Our target is the RovC-like DNA binding domain-containing protein, a T6SS transcription factor from Alphaproteobacteria, with this sequence: MRTSAELDPDVADEAPTGDAITAYDEQHFVTYLRLLDAKAENADWKEVARIVLHRDPVAEELRSYRCWQSHLERAQWLSREGYKRLLEQAAANNA

We start from a 64-residue minibinder: SQREKRAILQRIFFAFTEALDDREALERVYRRAYELVKGDPELVRDLDLLFEYFMRKLEEREAQ

Predicted starting complex, target first:
Amino acid sequence: MRTSAELDPDVADEAPTGDAITAYDEQHFVTYLRLLDAKAENADWKEVARIVLHRDPVAEELRSYRCWQSHLERAQWLSREGYKRLLEQAAANNA
Amino acid sequence: SQREKRAILQRIFFAFTEALDDREALERVYRRAYELVKGDPELVRDLDLLFEYFMRKLEEREAQ
């Protein structure tokens, strides 16, 4: 059973890059979904960074923006391409 | 048609992510998704792989 920390895990300053699913990604699928939902509703990035990513864009605007931008880009990649990596990994394990 | 299969699998993937802490919720997502894809063996195979992945992640968390 997941703890509160596992549902709302610590967020790194920048999300991973590359075309493979990482352990960090697996811990942040819910974070990514929240970012995609907020983007679809045209939410203000500062509010999203504060609420979803637990950043302080008033005190640390550039760091918060980079955190938001990188995680949003990762979420978009996951939605478009990254989930196929899970299917490829699962297919290989069942072969 | 591949675009349509991709869209269906994306929705299923994120439905599983929302249910990830709750075995009953994962099983509910599976049943609903199966009704959407049961006419397409390729999609059924992919649904089963996603379900197996999320069930394994749940079991790993429960073992900790």
């Amino acid at each position: 059973m997941r703890t509160s920390a596992e549902l709302d895990p610590d967020v790194a300053d920048e999300a991973p890059t590359g075309d493979a699913i990482t352990a960090y990604d697996e811990q942040h699928f819910v974070t990514y979904l929240r970012l995609l939902d907020a983007k679809a509703e045209n939410a203000d990035w500062k509010e999203v960074a504060r609420i979803v990513l637990h950043r302080d864009p008033v005190a640390e605007e550039l760091r918060s923006y980079r955190c938001w931008q990188s995680h949003l880009e990762r979420a978009q990649w996951l939605s478009r391409e990254g989930y196929k990596r899970l299917l490829e990994q699962a297919a290989a394990n069942n072969a | 048609s591949q675009r349509e299969k991709r869209a269906i699998l994306q929705r299923i993937f994120f439905a599983f992510t929302e249910a990830l802490d709750d075995r009953e919720a994962l099983e509910r997502v599976y049943r609903r998704a199966y009704e959407l894809v049961k006419g397409d063996p390729e999609l059924v195979r992919d649904l089963d792989l996603l379900f197996e992945y999320f069930m394994r992640k749940l079991e790993e968390r429960e073992a900790q």

The site is mostly helical. Target residues F29, L33, L36, L78, Y83, L86 and L87 make a hydrophobic surface, bordered by polar groups such as E26, S79 and N94. The binder lays its first and third helices across it, and the loop after helix 1 lies near the target's N-terminus. Every structure and outcome here is computed, with nothing measured at the bench.

We begin with R6→E, in the binder's first helix, which is predicted to strengthen binding. The arginine rests against target R80 and Y83. Glutamate makes a backbone hydrogen bond to Y83 and a salt bridge with K84, while binder T17 picks up target V30. An acid probably suits this basic patch better. The variant becomes our working design, the one we build on and compare against.

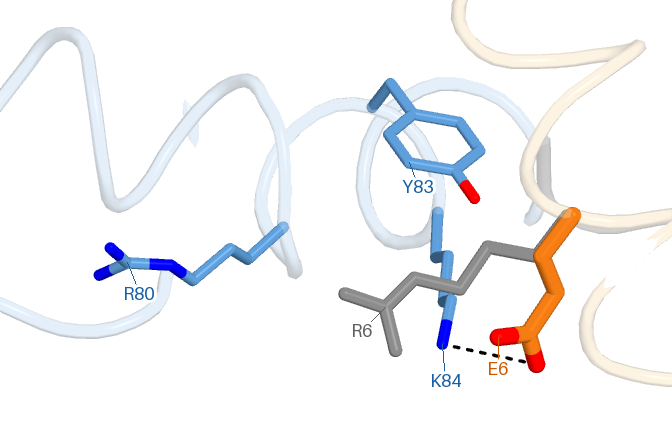
R6→E is shown with the old side chain in gray, the new one in orange, and target R80, Y83 and K84 in blue. Dashes in these pictures mark polar contacts in a single prediction; only those that persist from model to model count as bonds in the text.

In helix 3, L49→A is a predicted loss. Leucine covers target A90 and A91, whereas alanine only grazes A90, and binder T17 slips off target V30. A methyl group seems too short to span the gap, so we keep leucine.

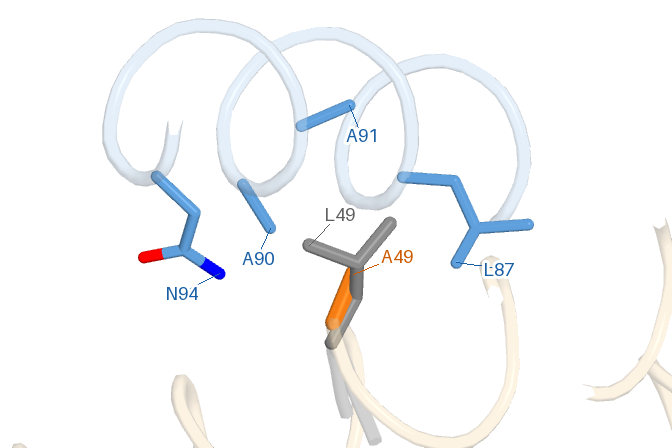
L49→A is shown with target L87, A90, A91 and N94.

Back in helix 1, E18→R is predicted to boost binding. Both side chains lie against target L33, so that contact doesn't explain the difference. Target D37 is nearby, though, and may favor a positive neighbor. R18 joins the working design.

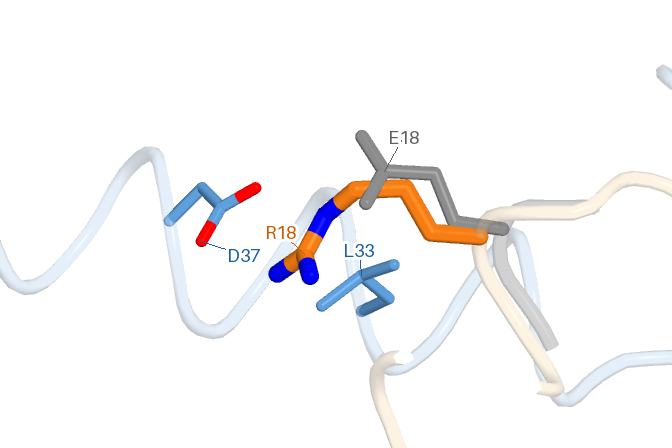
E18→R appears beside target L33 and D37.

The next round, L50→K in helix 3, is predicted to destabilize the complex severely. Leucine sits against target L87. The lysine variant cannot be placed reliably, so we can only infer that a charge is poorly tolerated on this nonpolar spot. Leucine stays.

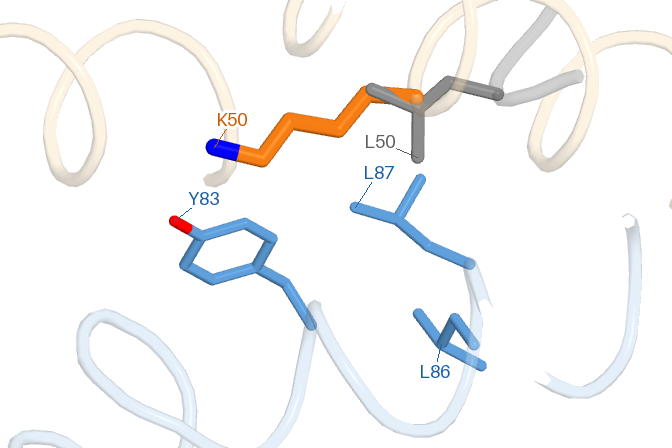
L50→K is drawn with target Y83, L86 and L87.

Moving to the loop, L20→E is predicted to weaken binding. Leucine contacts target L7 and V30 and makes a backbone hydrogen bond to R2. Glutamate merely brushes F29 and V30, presumably because its carboxylate prefers water to these side chains. We set it aside.

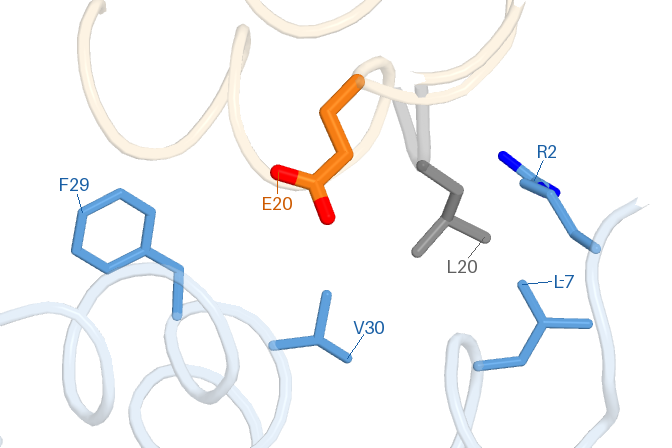
L20→E is seen with target R2, L7, F29 and V30.

With L49→M, binding is predicted to diminish. Methionine still reaches target A91 but trades A90 for L87. Taken with the alanine result, this suggests that leucine's branched shape matters along with its hydrophobicity, and L49 remains.

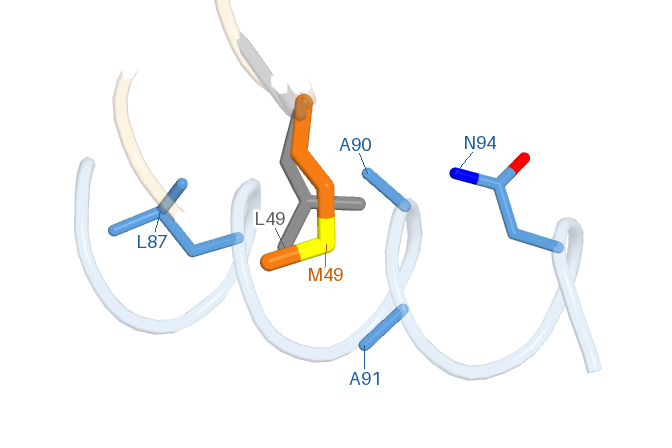
L49→M appears with target L87, A90, A91 and N94.

Now E6→R, restoring the binder's original residue, gives a predicted loss. The salt bridge to target K84 disappears, and although arginine makes a backbone hydrogen bond to Y83, it puts a positive charge beside that lysine. This supports our electrostatic reading of the first round, and we retain glutamate.

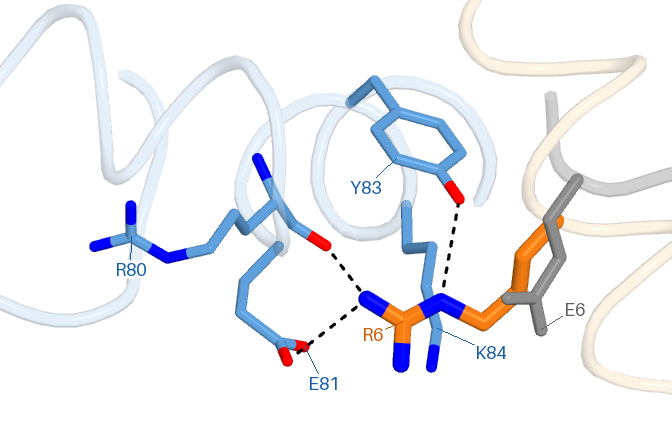
E6→R is shown near target R80, E81, Y83 and K84.

In the middle of helix 1, F13→W is predicted to weaken binding greatly. Phenylalanine nestles among target F29, L78, Y83 and L86. Tryptophan gives up Y83, which binder L9 now touches. Meanwhile binder F14, L20 and Y53 lose target L78, V30 and F29, respectively. The larger ring may be prying its neighbors off the surface, and it is not kept.

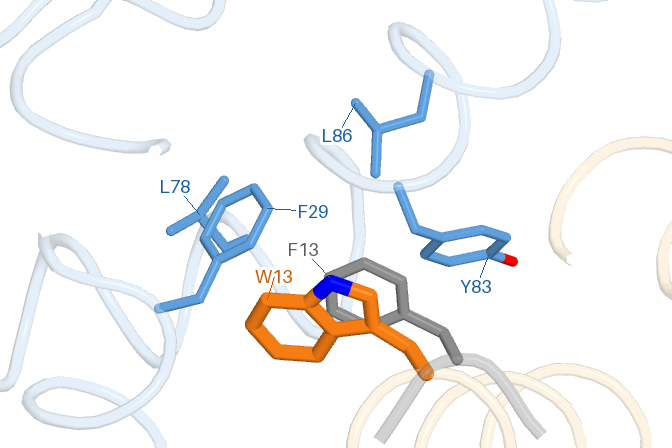
F13→W is drawn among target F29, L78, Y83 and L86.

The loop substitution D22→S brings a large predicted loss. Aspartate hardly reaches target R2, and serine has no lasting contact, so direct interactions explain little. However, binder L20 leaves target L7 and V30, and binder R61 leaves the target's E6. Perhaps aspartate holds the loop in shape. It stays in the working design.

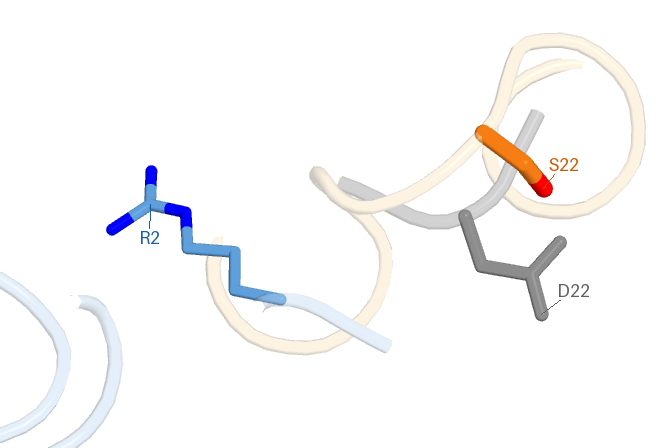
D22→S is shown with target R2.

Next, R18→W is predicted to diminish binding sharply. Tryptophan keeps target L33 and adds V30, and binder F54 gains target F29. But binder T17 and L20 both lose V30, and binder Y53 loses F29. The indole appears to crowd out existing packing while removing the positive charge near target D37, so we continue with arginine.

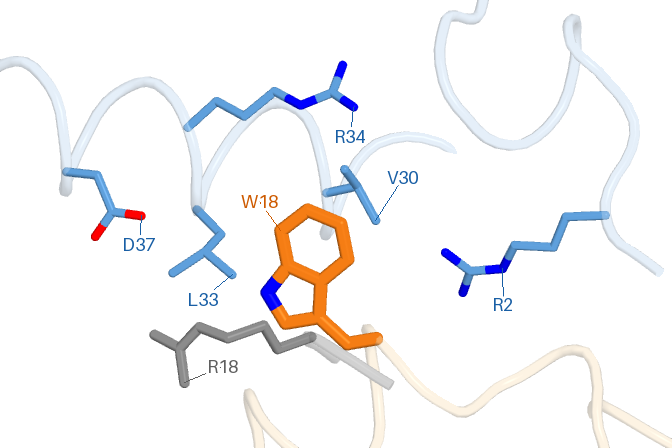
R18→W appears with target V30, L33, R34 and D37.

At another helix 1 position, F14→H leaves predicted binding essentially unchanged. Phenylalanine lies across target L33, L36, L78 and S79. Histidine keeps L33 and hydrogen-bonds to S79. Elsewhere, binder L9 gains target Y83, while binder L20 loses target L7 and V30. The new polar bond may offset the lost packing. With no clear advantage, we stay with phenylalanine.

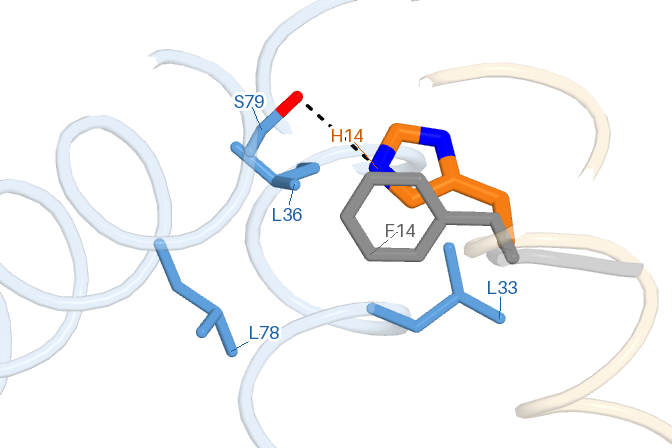
F14→H is seen against target L33, L36, L78 and S79.

Returning to the loop, D21→N is predicted to stabilize the complex. Aspartate touches target R2 and makes a backbone hydrogen bond to it, but also sits close to the target's acidic E6. Asparagine only skims target E6 and L7, and binder L20 loses L7. Since contact actually decreases, relief of charge repulsion is a plausible reason. We carry N21 forward.

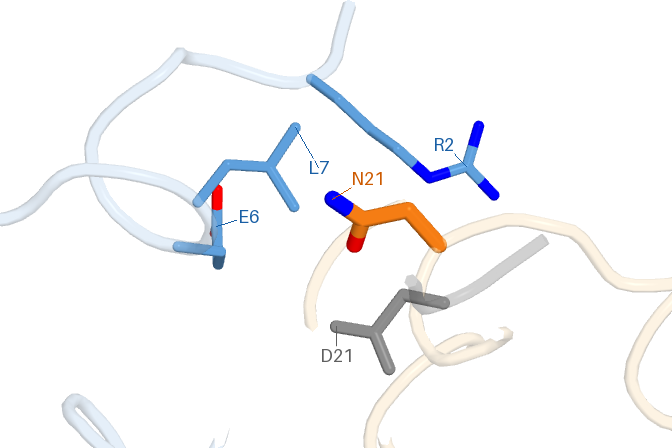
D21→N is drawn with target R2, E6 and L7.

Next door, L20→K produces a steep predicted loss. Both residues contact target V30. Binder R61 comes away from the target's E6, while the binder's own E6 gains packing against target K84. These modest shifts don't account for so large an effect, though a charge beside V30 may be costly. We keep leucine.

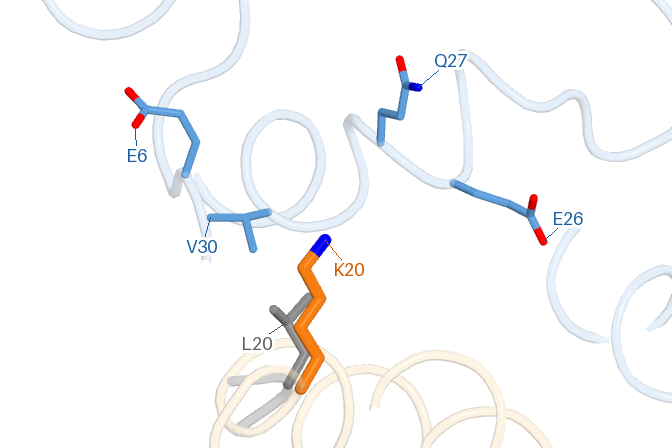
L20→K is shown with target E6, E26, Q27 and V30.

In helix 3, D46→M is predicted to weaken binding. Aspartate and methionine both lean on target L87, and the contacts offer no explanation. Having a leucine opposite apparently doesn't guarantee that a greasier side chain will help. The working design keeps D46.

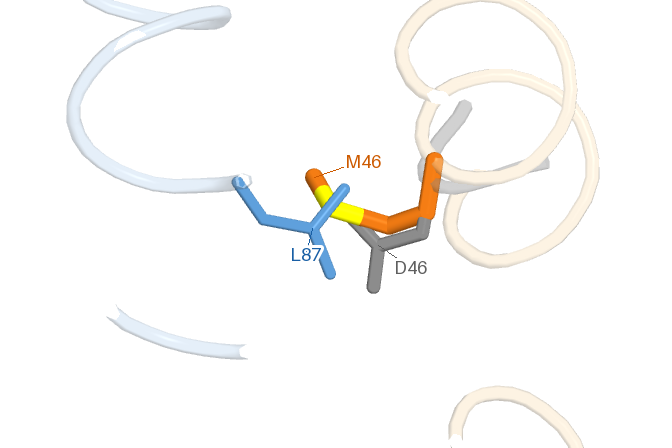
D46→M appears beside target L87.

The substitution F14→I is predicted to destabilize the complex. Where the ring covers target L33, L36, L78 and S79, isoleucine makes only glancing contact with L33 and S79. Binder F13 loses target F29 and binder T17 loses target V30, although binder E6 gains packing on target K84. Given that histidine is tolerated, a flat ring seems to fit better than a short, branched chain. F14 remains.

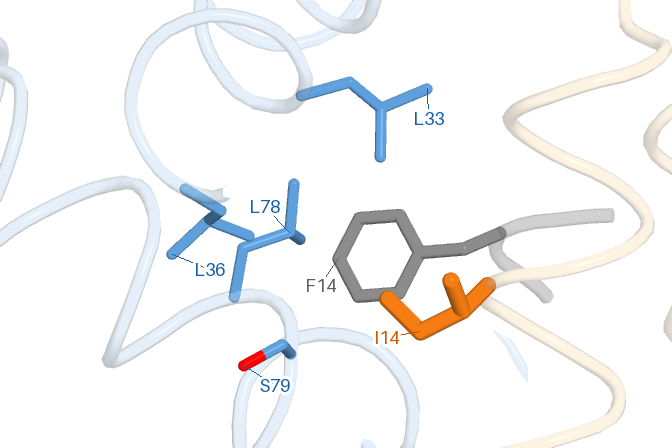
F14→I is drawn against target L33, L36, L78 and S79.

For L20→Y, the result is a predicted loss. Tyrosine meets target V30 just as leucine does, so the contacts leave the cause open. Glutamate, lysine and tyrosine all fall short here, which suggests a preference for a medium-sized, wholly nonpolar side chain. Leucine is retained.

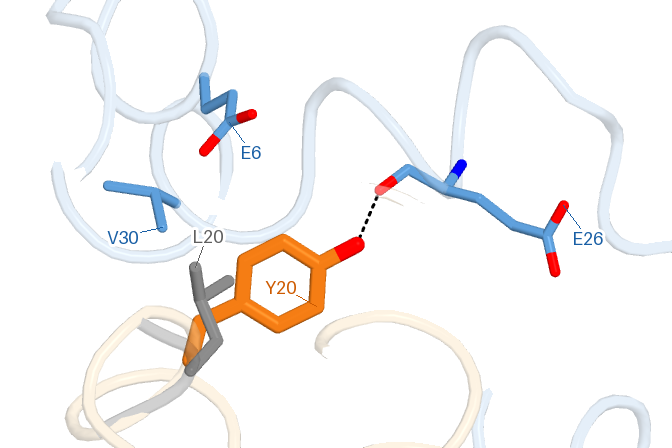
L20→Y is seen with target E6, E26 and V30.

Adding a hydroxyl with F13→Y is predicted to diminish binding. The ring keeps target Y83 and L86 but exchanges F29 and L78 for S79. Binder L20, Y53 and F54 gain target F29, Q89 and L86, respectively, yet binder F14 loses target L33 and L78, and binder E6 loses its backbone hydrogen bond to Y83. As with tryptophan, the pocket seems to have little room beyond phenylalanine, which we keep.

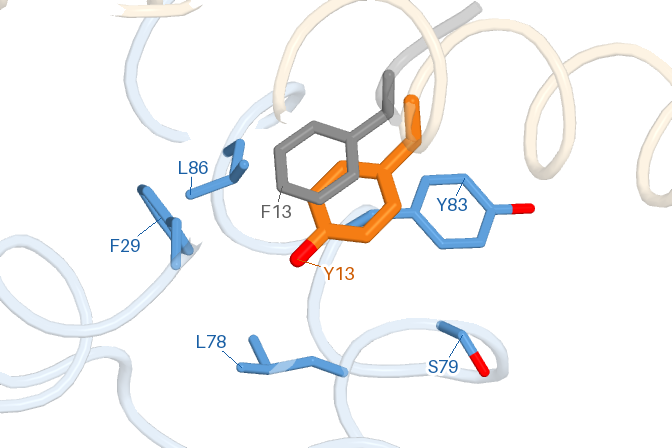
F13→Y appears among target F29, L78, S79, Y83 and L86.

One turn along helix 1, T17→V gives a predicted gain. Both residues contact target F29, V30 and L33. Valine has nearly the same shape, with a methyl replacing the hydroxyl, so it probably avoids the cost of burying a polar group. V17 enters the working design.

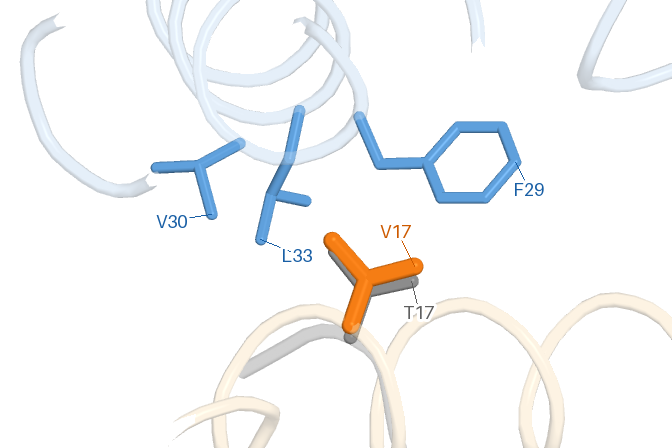
T17→V is shown against target F29, V30 and L33.

That gives us the best design of the series, which combines R6→E, T17→V, E18→R and D21→N: SQREKEAILQRIFFAFVRALNDREALERVYRRAYELVKGDPELVRDLDLLFEYFMRKLEEREAQ

It is predicted to bind far more strongly than the starting design, and its interface is modelled with confidence. In this complex, binder R18 forms a salt bridge with target D37, and binder N21 hydrogen-bonds to target S4.

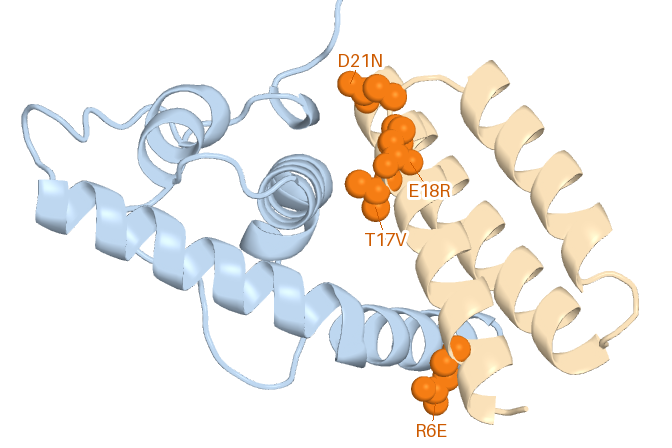
The whole final complex is shown with the target in pale blue, the binder in pale orange, and the side chains that differ from the start as orange spheres.

So what does this target want from a binder? The predictions favor a closely fitted hydrophobic center. On the binder's first helix, that means phenylalanine at 13, a flat ring at 14 and valine at 17. Leucines extend that surface, with position 20 against target V30, and positions 49 and 50 along the target helix bearing L87, A90 and A91.

Around the rim, the predictions favor matched charges: an acid at binder position 6 for target K84, arginine at 18 for target D37, and neutral asparagine at 21 near the target's E6, with aspartate preserved at 22. Binder Q10, E52, Y53 and K57 add modelled polar links to target S79, N94 and E26, though no round tests them.

The predictions argue against enlarging the ring at 13, putting isoleucine at 14, or swapping out D46 for methionine or L49 for alanine or methionine. They also disfavor a charge or tyrosine at 20. The heaviest predicted penalties come from tryptophan at 13 or 18, lysine at 20 or 50, and serine at 22, a position that scarcely meets the target at all.